# Substitutions in a minibinder against a Streptomyces anti-sigma factor antagonist

The target was an anti-sigma factor antagonist from Streptomyces.

Target sequence: MSENRTTSGPRPAPSEGGGTTVVALDGEIDMLSVDALAQRLDALTAGPRPDLVLDLRPATFIDCSGLGVLCRARNRTLARRGRLRLVAESTSFARLLRLSGLGGVFEVHRKLP

Starting binder sequence: MYEKFKEKLRKVPNKDVSADDLLDDLLKDFSEEEASEIKRAYDKHKEVGKEIAPDRGPRGLIIAAMGMEALYSLLN

Computed backbone of the complex, before any changes:
Amino acid sequence: MSENRTTSGPRPAPSEGGGTTVVALDGEIDMLSVDALAQRLDALTAGPRPDLVLDLRPATFIDCSGLGVLCRARNRTLARRGRLRLVAESTSFARLLRLSGLGGVFEVHRKLP
Amino acid sequence: MYEKFKEKLRKVPNKDVSADDLLDDLLKDFSEEEASEIKRAYDKHKEVGKEIAPDRGPRGLIIAAMGMEALYSLLN
Repeated sequence: MSENRTTSGPRPAPSEGGGTTVVALDGEIDMLSVDALAQRLDALTAGPRPDLVLDLRPATFIDCSGLGVLCRARNRTLARRGRLRLVAESTSFARLLRLSGLGGVFEVHRKLP
Repeated sequence: MYEKFKEKLRKVPNKDVSADDLLDDLLKDFSEEEASEIKRAYDKHKEVGKEIAPDRGPRGLIIAAMGMEALYSLLN
């Protein structure tokens, strides 16, 4: 396997029993930008028991394309007996979840757990 | 089709026109079948798009509405 430092590869720190991977999402997350994020999250949720924290606080905008990618990551994580947590503080994100019918679907924290 | 549409969206500036008119202009280079499919998806979600992206102009509205179509398909 590659070095324990994964700079941009498809295998960021999945661990076999201990590690939580924290990914900060920045910039605009919409239909024009989500493909790269989807590929990255697919890689992070490919192994057994993925343990992933997605920090949305640096994101300047997210729409339903972004939510779709988060839903996919959640579904993949749960299928593998893992755990997905979001960090989000904005009222606009909470409203997006309600408008999309996804209130209560994600485990959402205001700070890194 | 979808990649071609996304690529055109990346290049288009916001213009002083309605999102409906901007979309019609973007779709001129598409077959009738492709344009109809994209337009139908947009029309289905444009009101929610206005709520999600109220200050992002006509281009932003199109982007948000089409993103809602992707999520809608996943949920239904």

All structures and outcomes reported here came from computation, not from measurement.

## L71F

The mutant containing L71F was predicted to bind more loosely than the starting design. Leu71, in helix 4 of the binder, had rested against target residues Cys64, Leu67 and Leu102. Phe71 kept these partners and also reached the target's Gly68 and Ser100, while the binder's Leu75 lost contact with target Leu102. The rigid aromatic ring may have fitted this mostly nonpolar surface less well than leucine, despite touching more of it. The starting design remained the current lead.

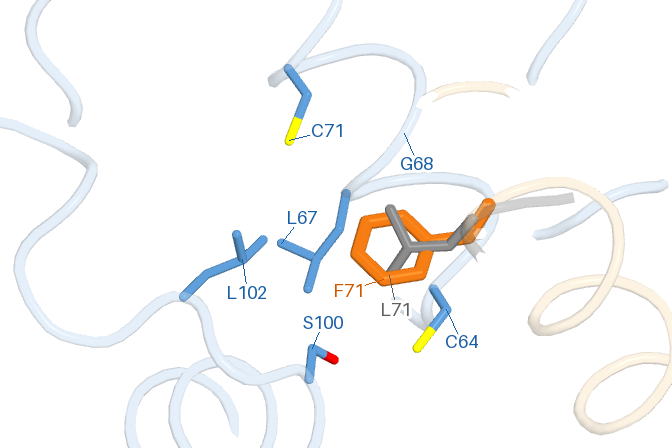
L71F near target Cys64, Leu67, Gly68, Ser100 and Leu102, with the old side chain in gray, the new one in orange and target residues in blue. Throughout, dashed lines are the polar contacts of just the one model drawn; a bond that most other predictions lack is treated as absent in the text.

## R10M and G67A

In summary, R10M with G67A was a large predicted setback. Arg10, in binder helix 1, had lain against target Leu32 and hydrogen-bonded to its backbone. Gly67, in binder helix 4, had only grazed the target's Met31, Cys64 and Ser65. The mutant could not be placed reliably on the target, so its contacts were unknown. Methionine cannot donate arginine's side-chain hydrogen bond, and an added methyl group at position 67 might crowd a close approach, but the two effects were not separated. Neither substitution was kept.

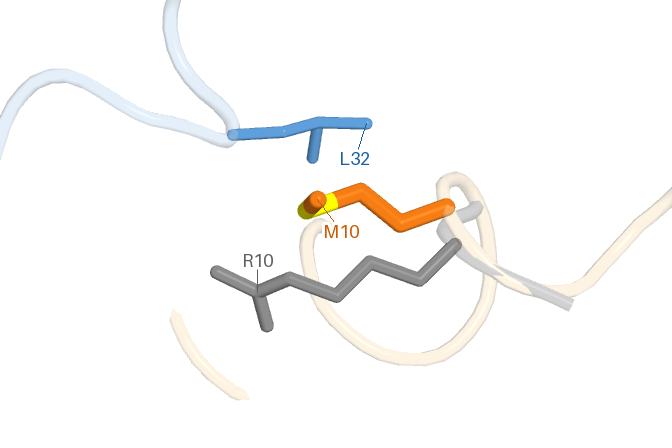
R10M beside target Leu32, with the mutant superimposed on the pose of the earlier design.

## S73N

Grafting S73N onto the current lead improved its predicted grip on the target. Position 73 lay in binder helix 4, and neither serine nor asparagine made a lasting contact with the target, so the contacts did not explain the gain. An indirect effect on the helix was possible. This mutant became the current lead.

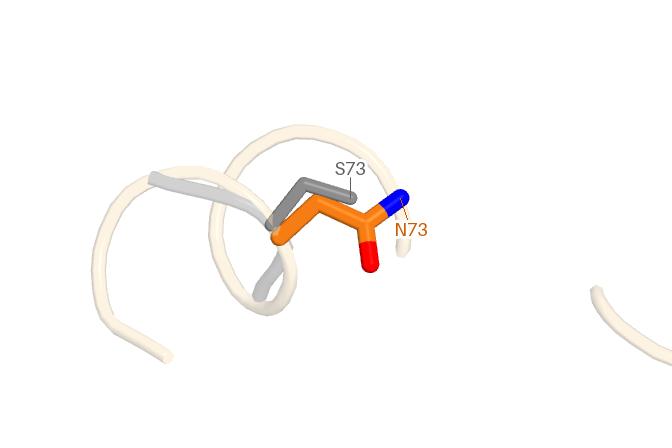
S73N, with no target residue near enough to be shown.

## E51L and L75F

When the binder took on E51L and L75F, its predicted engagement with the target was severely impaired. Glu51, in binder helix 3, had formed a salt bridge and a backbone hydrogen bond with target Arg95 and had touched target Leu99. Leu51 preserved the backbone bond and the Leu99 contact but, being uncharged, lost the salt bridge. In binder helix 4, Phe75 lay against target Cys71, whereas leucine at this position had met target Leu102 in the starting design. The binder's Leu74 also lost contact with target Gly68. The missing charge pair, the rearranged packing or both could have been responsible, and the pair was discarded.

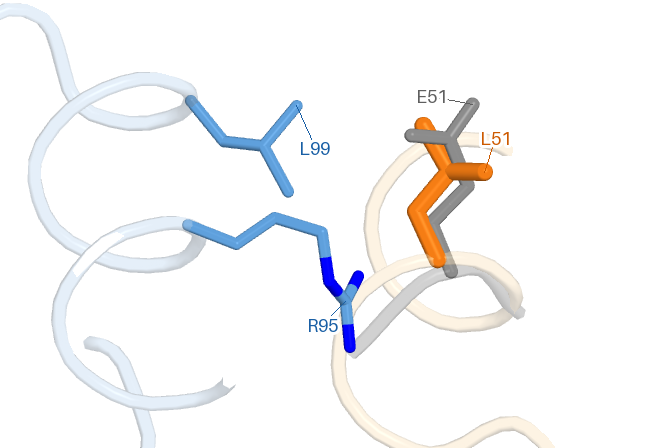
E51L beside target Arg95 and Leu99.

## K6Q

With K6Q, the binder was predicted to hold the target far more loosely than the current lead did. Lys6, in binder helix 1, had formed a salt bridge with target Asp35 and laid its side chain against target Met31 and Leu32. Gln6 retained only the Met31 contact. The binder's Leu71 picked up a contact with target Leu102, and its Glu3 no longer sat near the like charge of Asp35, but these changes did not compensate. Lysine probably suited the site because it combined a positive tip for the aspartate with an aliphatic stem for the nonpolar residues. Lys6 was retained.

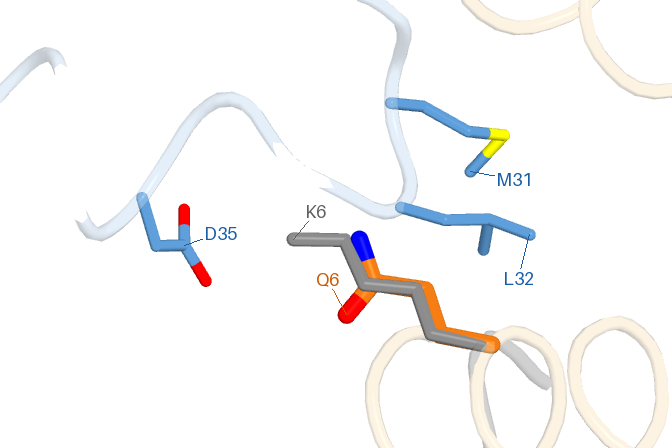
K6Q beside target Met31, Leu32 and Asp35.

## M66L and A70I

As for M66L with A70I, the binder ended up with better predicted binding. The two positions lay about a turn apart in binder helix 4. Leu66 touched target Met31 as Met66 had done, and Ile70 reached the same residue, with which the shorter Ala70 had made no persistent contact. The binder's Tyr2 also met Met31, while its Glu51 lost contact with target Leu99. Fuller nonpolar enclosure of the methionine was a plausible cause, although neither substitution could be credited alone. Both joined S73N in the current lead.

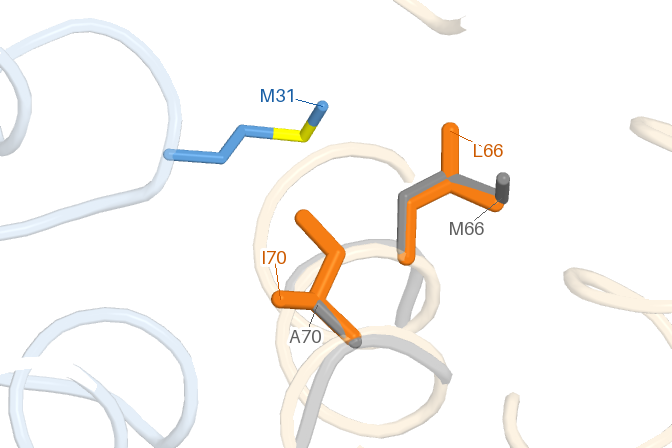
M66L and A70I around target Met31.

## L66F and I70K

The sequence containing L66F and I70K bound more loosely in the prediction. Phe66 still lay against target Met31, and the binder's Leu9 gained a contact there, but Lys70 did not maintain the contact that Ile70 had made. A charged, flexible side chain was probably a poorer neighbor for methionine than a branched hydrocarbon, though the bulk of Phe66 may also have contributed. The current lead kept Leu66 and Ile70.

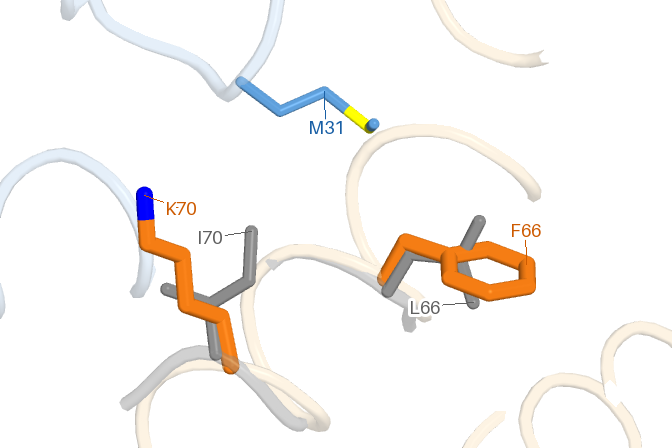
L66F and I70K around target Met31.

## L71F with Leu66, Ile70 and Asn73 in place

On this background, L71F amounted to a large predicted setback. The binder's Leu71 had touched target Cys64 and Leu67, and Phe71 extended that footprint to target Gly68, Ser100 and Leu102. The binder's Glu51 also regained its contact with target Leu99. The added contacts gave no direct account of the loss, which was again consistent with a ring poorly matched to the shape of the site. The substitution was not adopted.

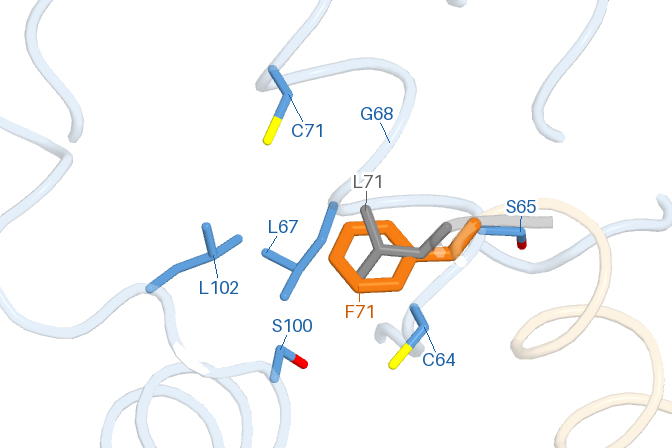
L71F among target Cys64, Ser65, Leu67, Gly68, Cys71, Ser100 and Leu102.

## I70L

Introducing I70L into the current lead left its predicted grip on the target essentially unchanged. Leu70 lay against target Met31 just as Ile70 had, although the binder's Tyr2 and Ile63 lost their contacts with that residue. The two side chains are isomers, and the result suggested that size and nonpolar character mattered more here than the position of the branch. With no clear gain, Ile70 stayed.

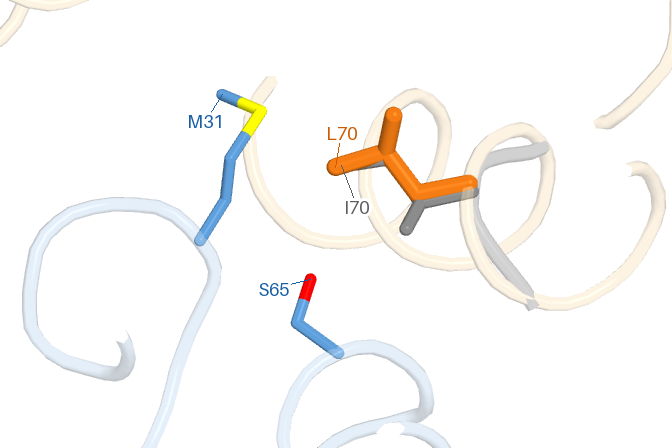
I70L beside target Met31 and Ser65.

## L22F

Once the binder took on L22F, its predicted engagement with the target was enhanced. Position 22 lay in binder helix 2, and neither side chain made sustained contact with the target. The only contact change was that the binder's Tyr2 left target Met31, which did not explain the improvement. The larger ring may have altered packing within the binder itself. L22F was carried forward in the current lead.

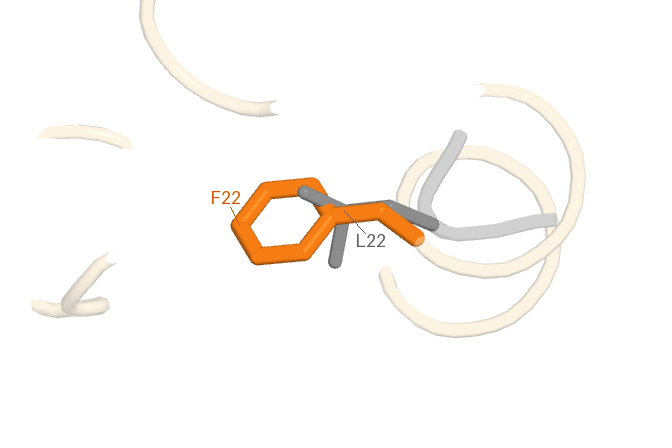
L22F, with no target residue within drawing distance.

## L9V and L71I

For L9V with L71I, the prediction was much looser binding. Leu9, in binder helix 1, had touched target Leu32, and Leu71, in binder helix 4, had touched target Cys64 and Leu67. No dependable model of the mutant complex emerged. Both replacements were nonpolar but branched at the beta carbon, which is less favorable in a helix, and valine also has a shorter reach. Either substitution could have disturbed the fit, and both leucines were retained.

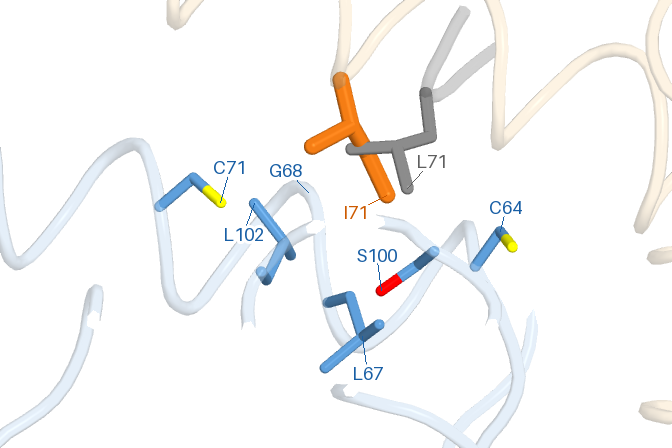
L71I near target Cys64, Leu67, Gly68, Cys71, Ser100 and Leu102.

## I52F and I63G

As for I52F with I63G, the binder was predicted to bind far worse. Ile52, in binder helix 3, had nestled against target Phe61, Asp63 and Leu96, while Ile63, in binder helix 4, had covered target Asp30, Met31 and Leu32. The mutant's position on the target was too uncertain for contacts to be assigned. Phenylalanine might have overfilled the first site, whereas glycine removed the side chain from the second and could have loosened the helix. Their separate contributions were unresolved, and the current lead was unchanged.

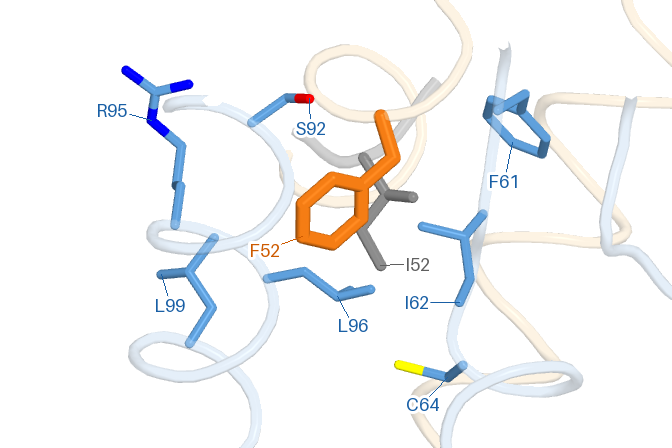
I52F near target Phe61, Ile62, Cys64, Arg95, Leu96 and Leu99.

## A53E

The mutant containing A53E was predicted to bind much more loosely. Ala53, in the binder loop after helix 3, had sat against target Phe61, and Glu53 did the same. The binder's Arg56 gained a salt bridge with target Asp30, but its Ile52 lost contact with target Asp63. A larger, negatively charged side chain beside the aromatic ring may have been poorly solvated or may have shifted the neighboring residues. Ala53 was kept.

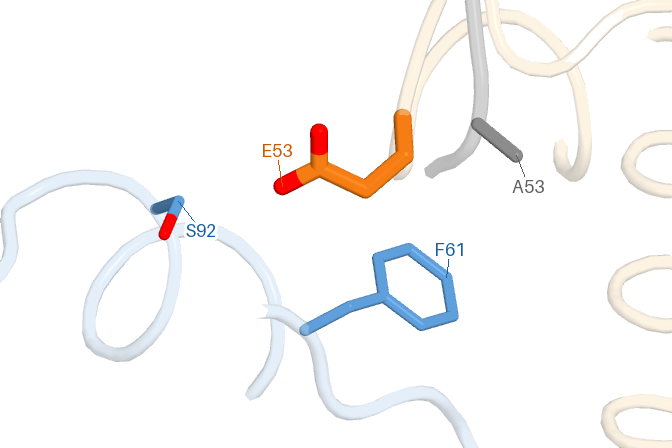
A53E beside target Phe61 and Ser92.

## L71F with Phe22 in place

The predicted result for L71F on the Phe22 background was a large setback. Where the binder's Leu71 had touched target Cys64 and Leu67, the ring again added target Gly68, Ser100 and Leu102. Contacts also returned between binder Tyr2 and target Met31, and between binder Glu51 and target Leu99. Phenylalanine had now fared worse on three backgrounds despite its wider footprint, suggesting that fit outweighed the extent of contact at this position. Leu71 remained in the current lead.

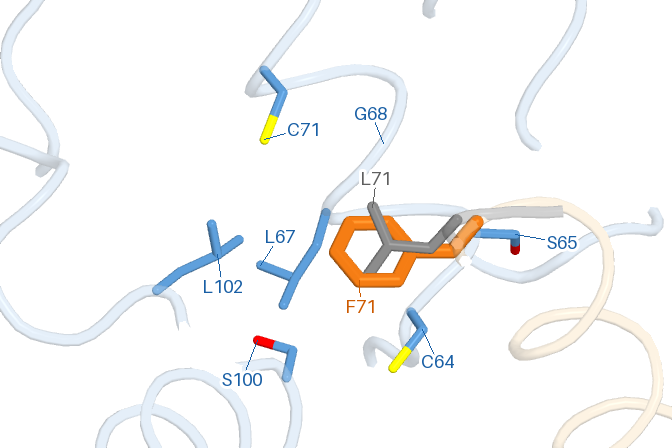
L71F on the Phe22 background, among target Cys64, Ser65, Leu67, Gly68, Cys71, Ser100 and Leu102.

## R10Y

Grafting R10Y onto the current lead greatly loosened its predicted grip on the target. The binder's Arg10 had both lain against target Leu32 and hydrogen-bonded to its backbone, whereas Tyr10 merely brushed that residue. Tyrosine can donate a hydrogen bond, but its rigid ring apparently could not reproduce the reach and geometry of arginine. This single substitution supported a role for Arg10 that the R10M and G67A mutant had only suggested. Arg10 was retained.

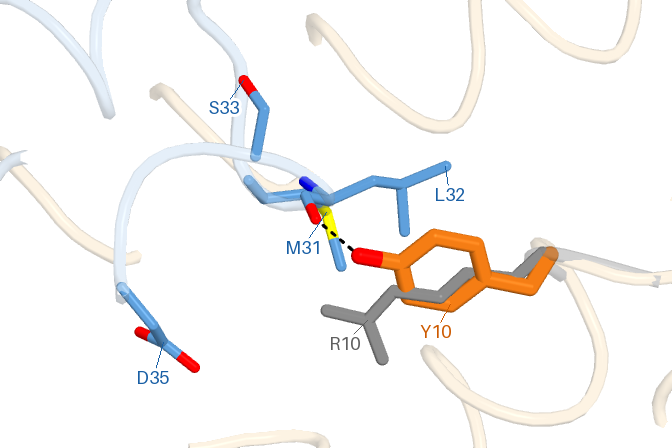
R10Y beside target Met31, Leu32, Ser33 and Asp35.

## I63M and L66E

With I63M and L66E, the binder's engagement with the target was expected to be severely impaired. In binder helix 4, Met63 preserved the contacts of Ile63 with target Asp30, Met31 and Leu32, but Glu66 scarcely reached target Met31, against which Leu66 had rested. Elsewhere, binder Leu9 lost its contact with target Leu32, binder Arg10 lost its hydrogen bond to that residue, and binder Glu51 lost its salt bridge with target Arg95. New contacts from binder Phe5 to target Met31 and from binder Glu51 to target Leu99 did not offset this. A carboxylate beside a nonpolar patch, with target Asp30 nearby, was a plausible cause, but an effect of Met63 could not be excluded. Neither substitution was carried forward.

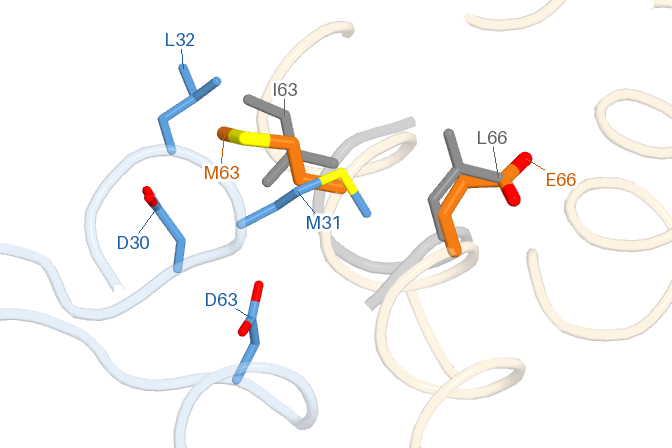
I63M and L66E near target Asp30, Met31, Leu32 and Asp63.

## The final design

The best design overall carried L22F, M66L, A70I and S73N. It was predicted to bind far better than the starting design, and its interface was modelled with confidence.

Final binder sequence: MYEKFKEKLRKVPNKDVSADDFLDDLLKDFSEEEASEIKRAYDKHKEVGKEIAPDRGPRGLIIAALGMEILYNLLN

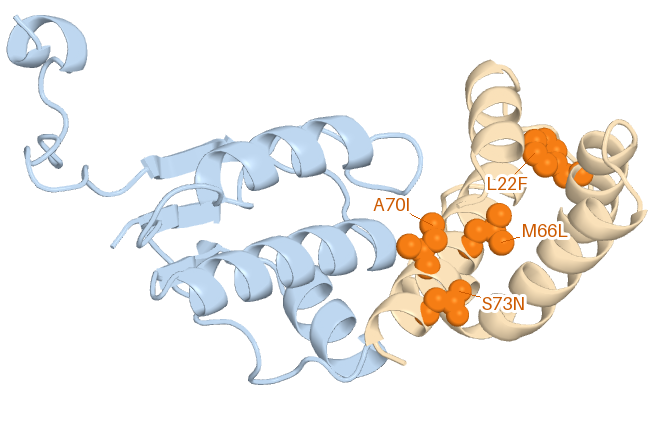
The final complex, with the target in pale blue, the binder in pale orange and the side chains that differ from the starting design as orange spheres.

## What the predictions favored

The predictions favored aliphatic cover for target Met31 and Leu32, supplied by binder Leu9, Ile63, Leu66 and either isoleucine or leucine at position 70. Mutants with a charge at binder position 66 or 70 fared worse, although each carried a second substitution. Beside this patch, single substitutions supported binder Lys6, which paired with target Asp35, and binder Arg10, which bonded to the backbone of target Leu32.

Around target Phe61, the favored binder had Ile52 and a small, uncharged Ala53, flanked by salt bridges from binder Glu51 to target Arg95 and from binder Arg56 to target Glu28. Positions 51 and 52 were changed only in double mutants, and position 56 was untested. Along the target helix bearing Cys64, Leu67 and Gly68, the contacts came from binder Met68, Leu71 and Leu74, of which only Leu71 was varied. Binder Phe22 and Asn73 were also favored, for reasons the contacts did not reveal.

The clearest things to avoid, according to the predictions, were phenylalanine at binder position 71, glutamate at position 53, and giving up Lys6 or Arg10 for a side chain unable to reproduce its polar interaction.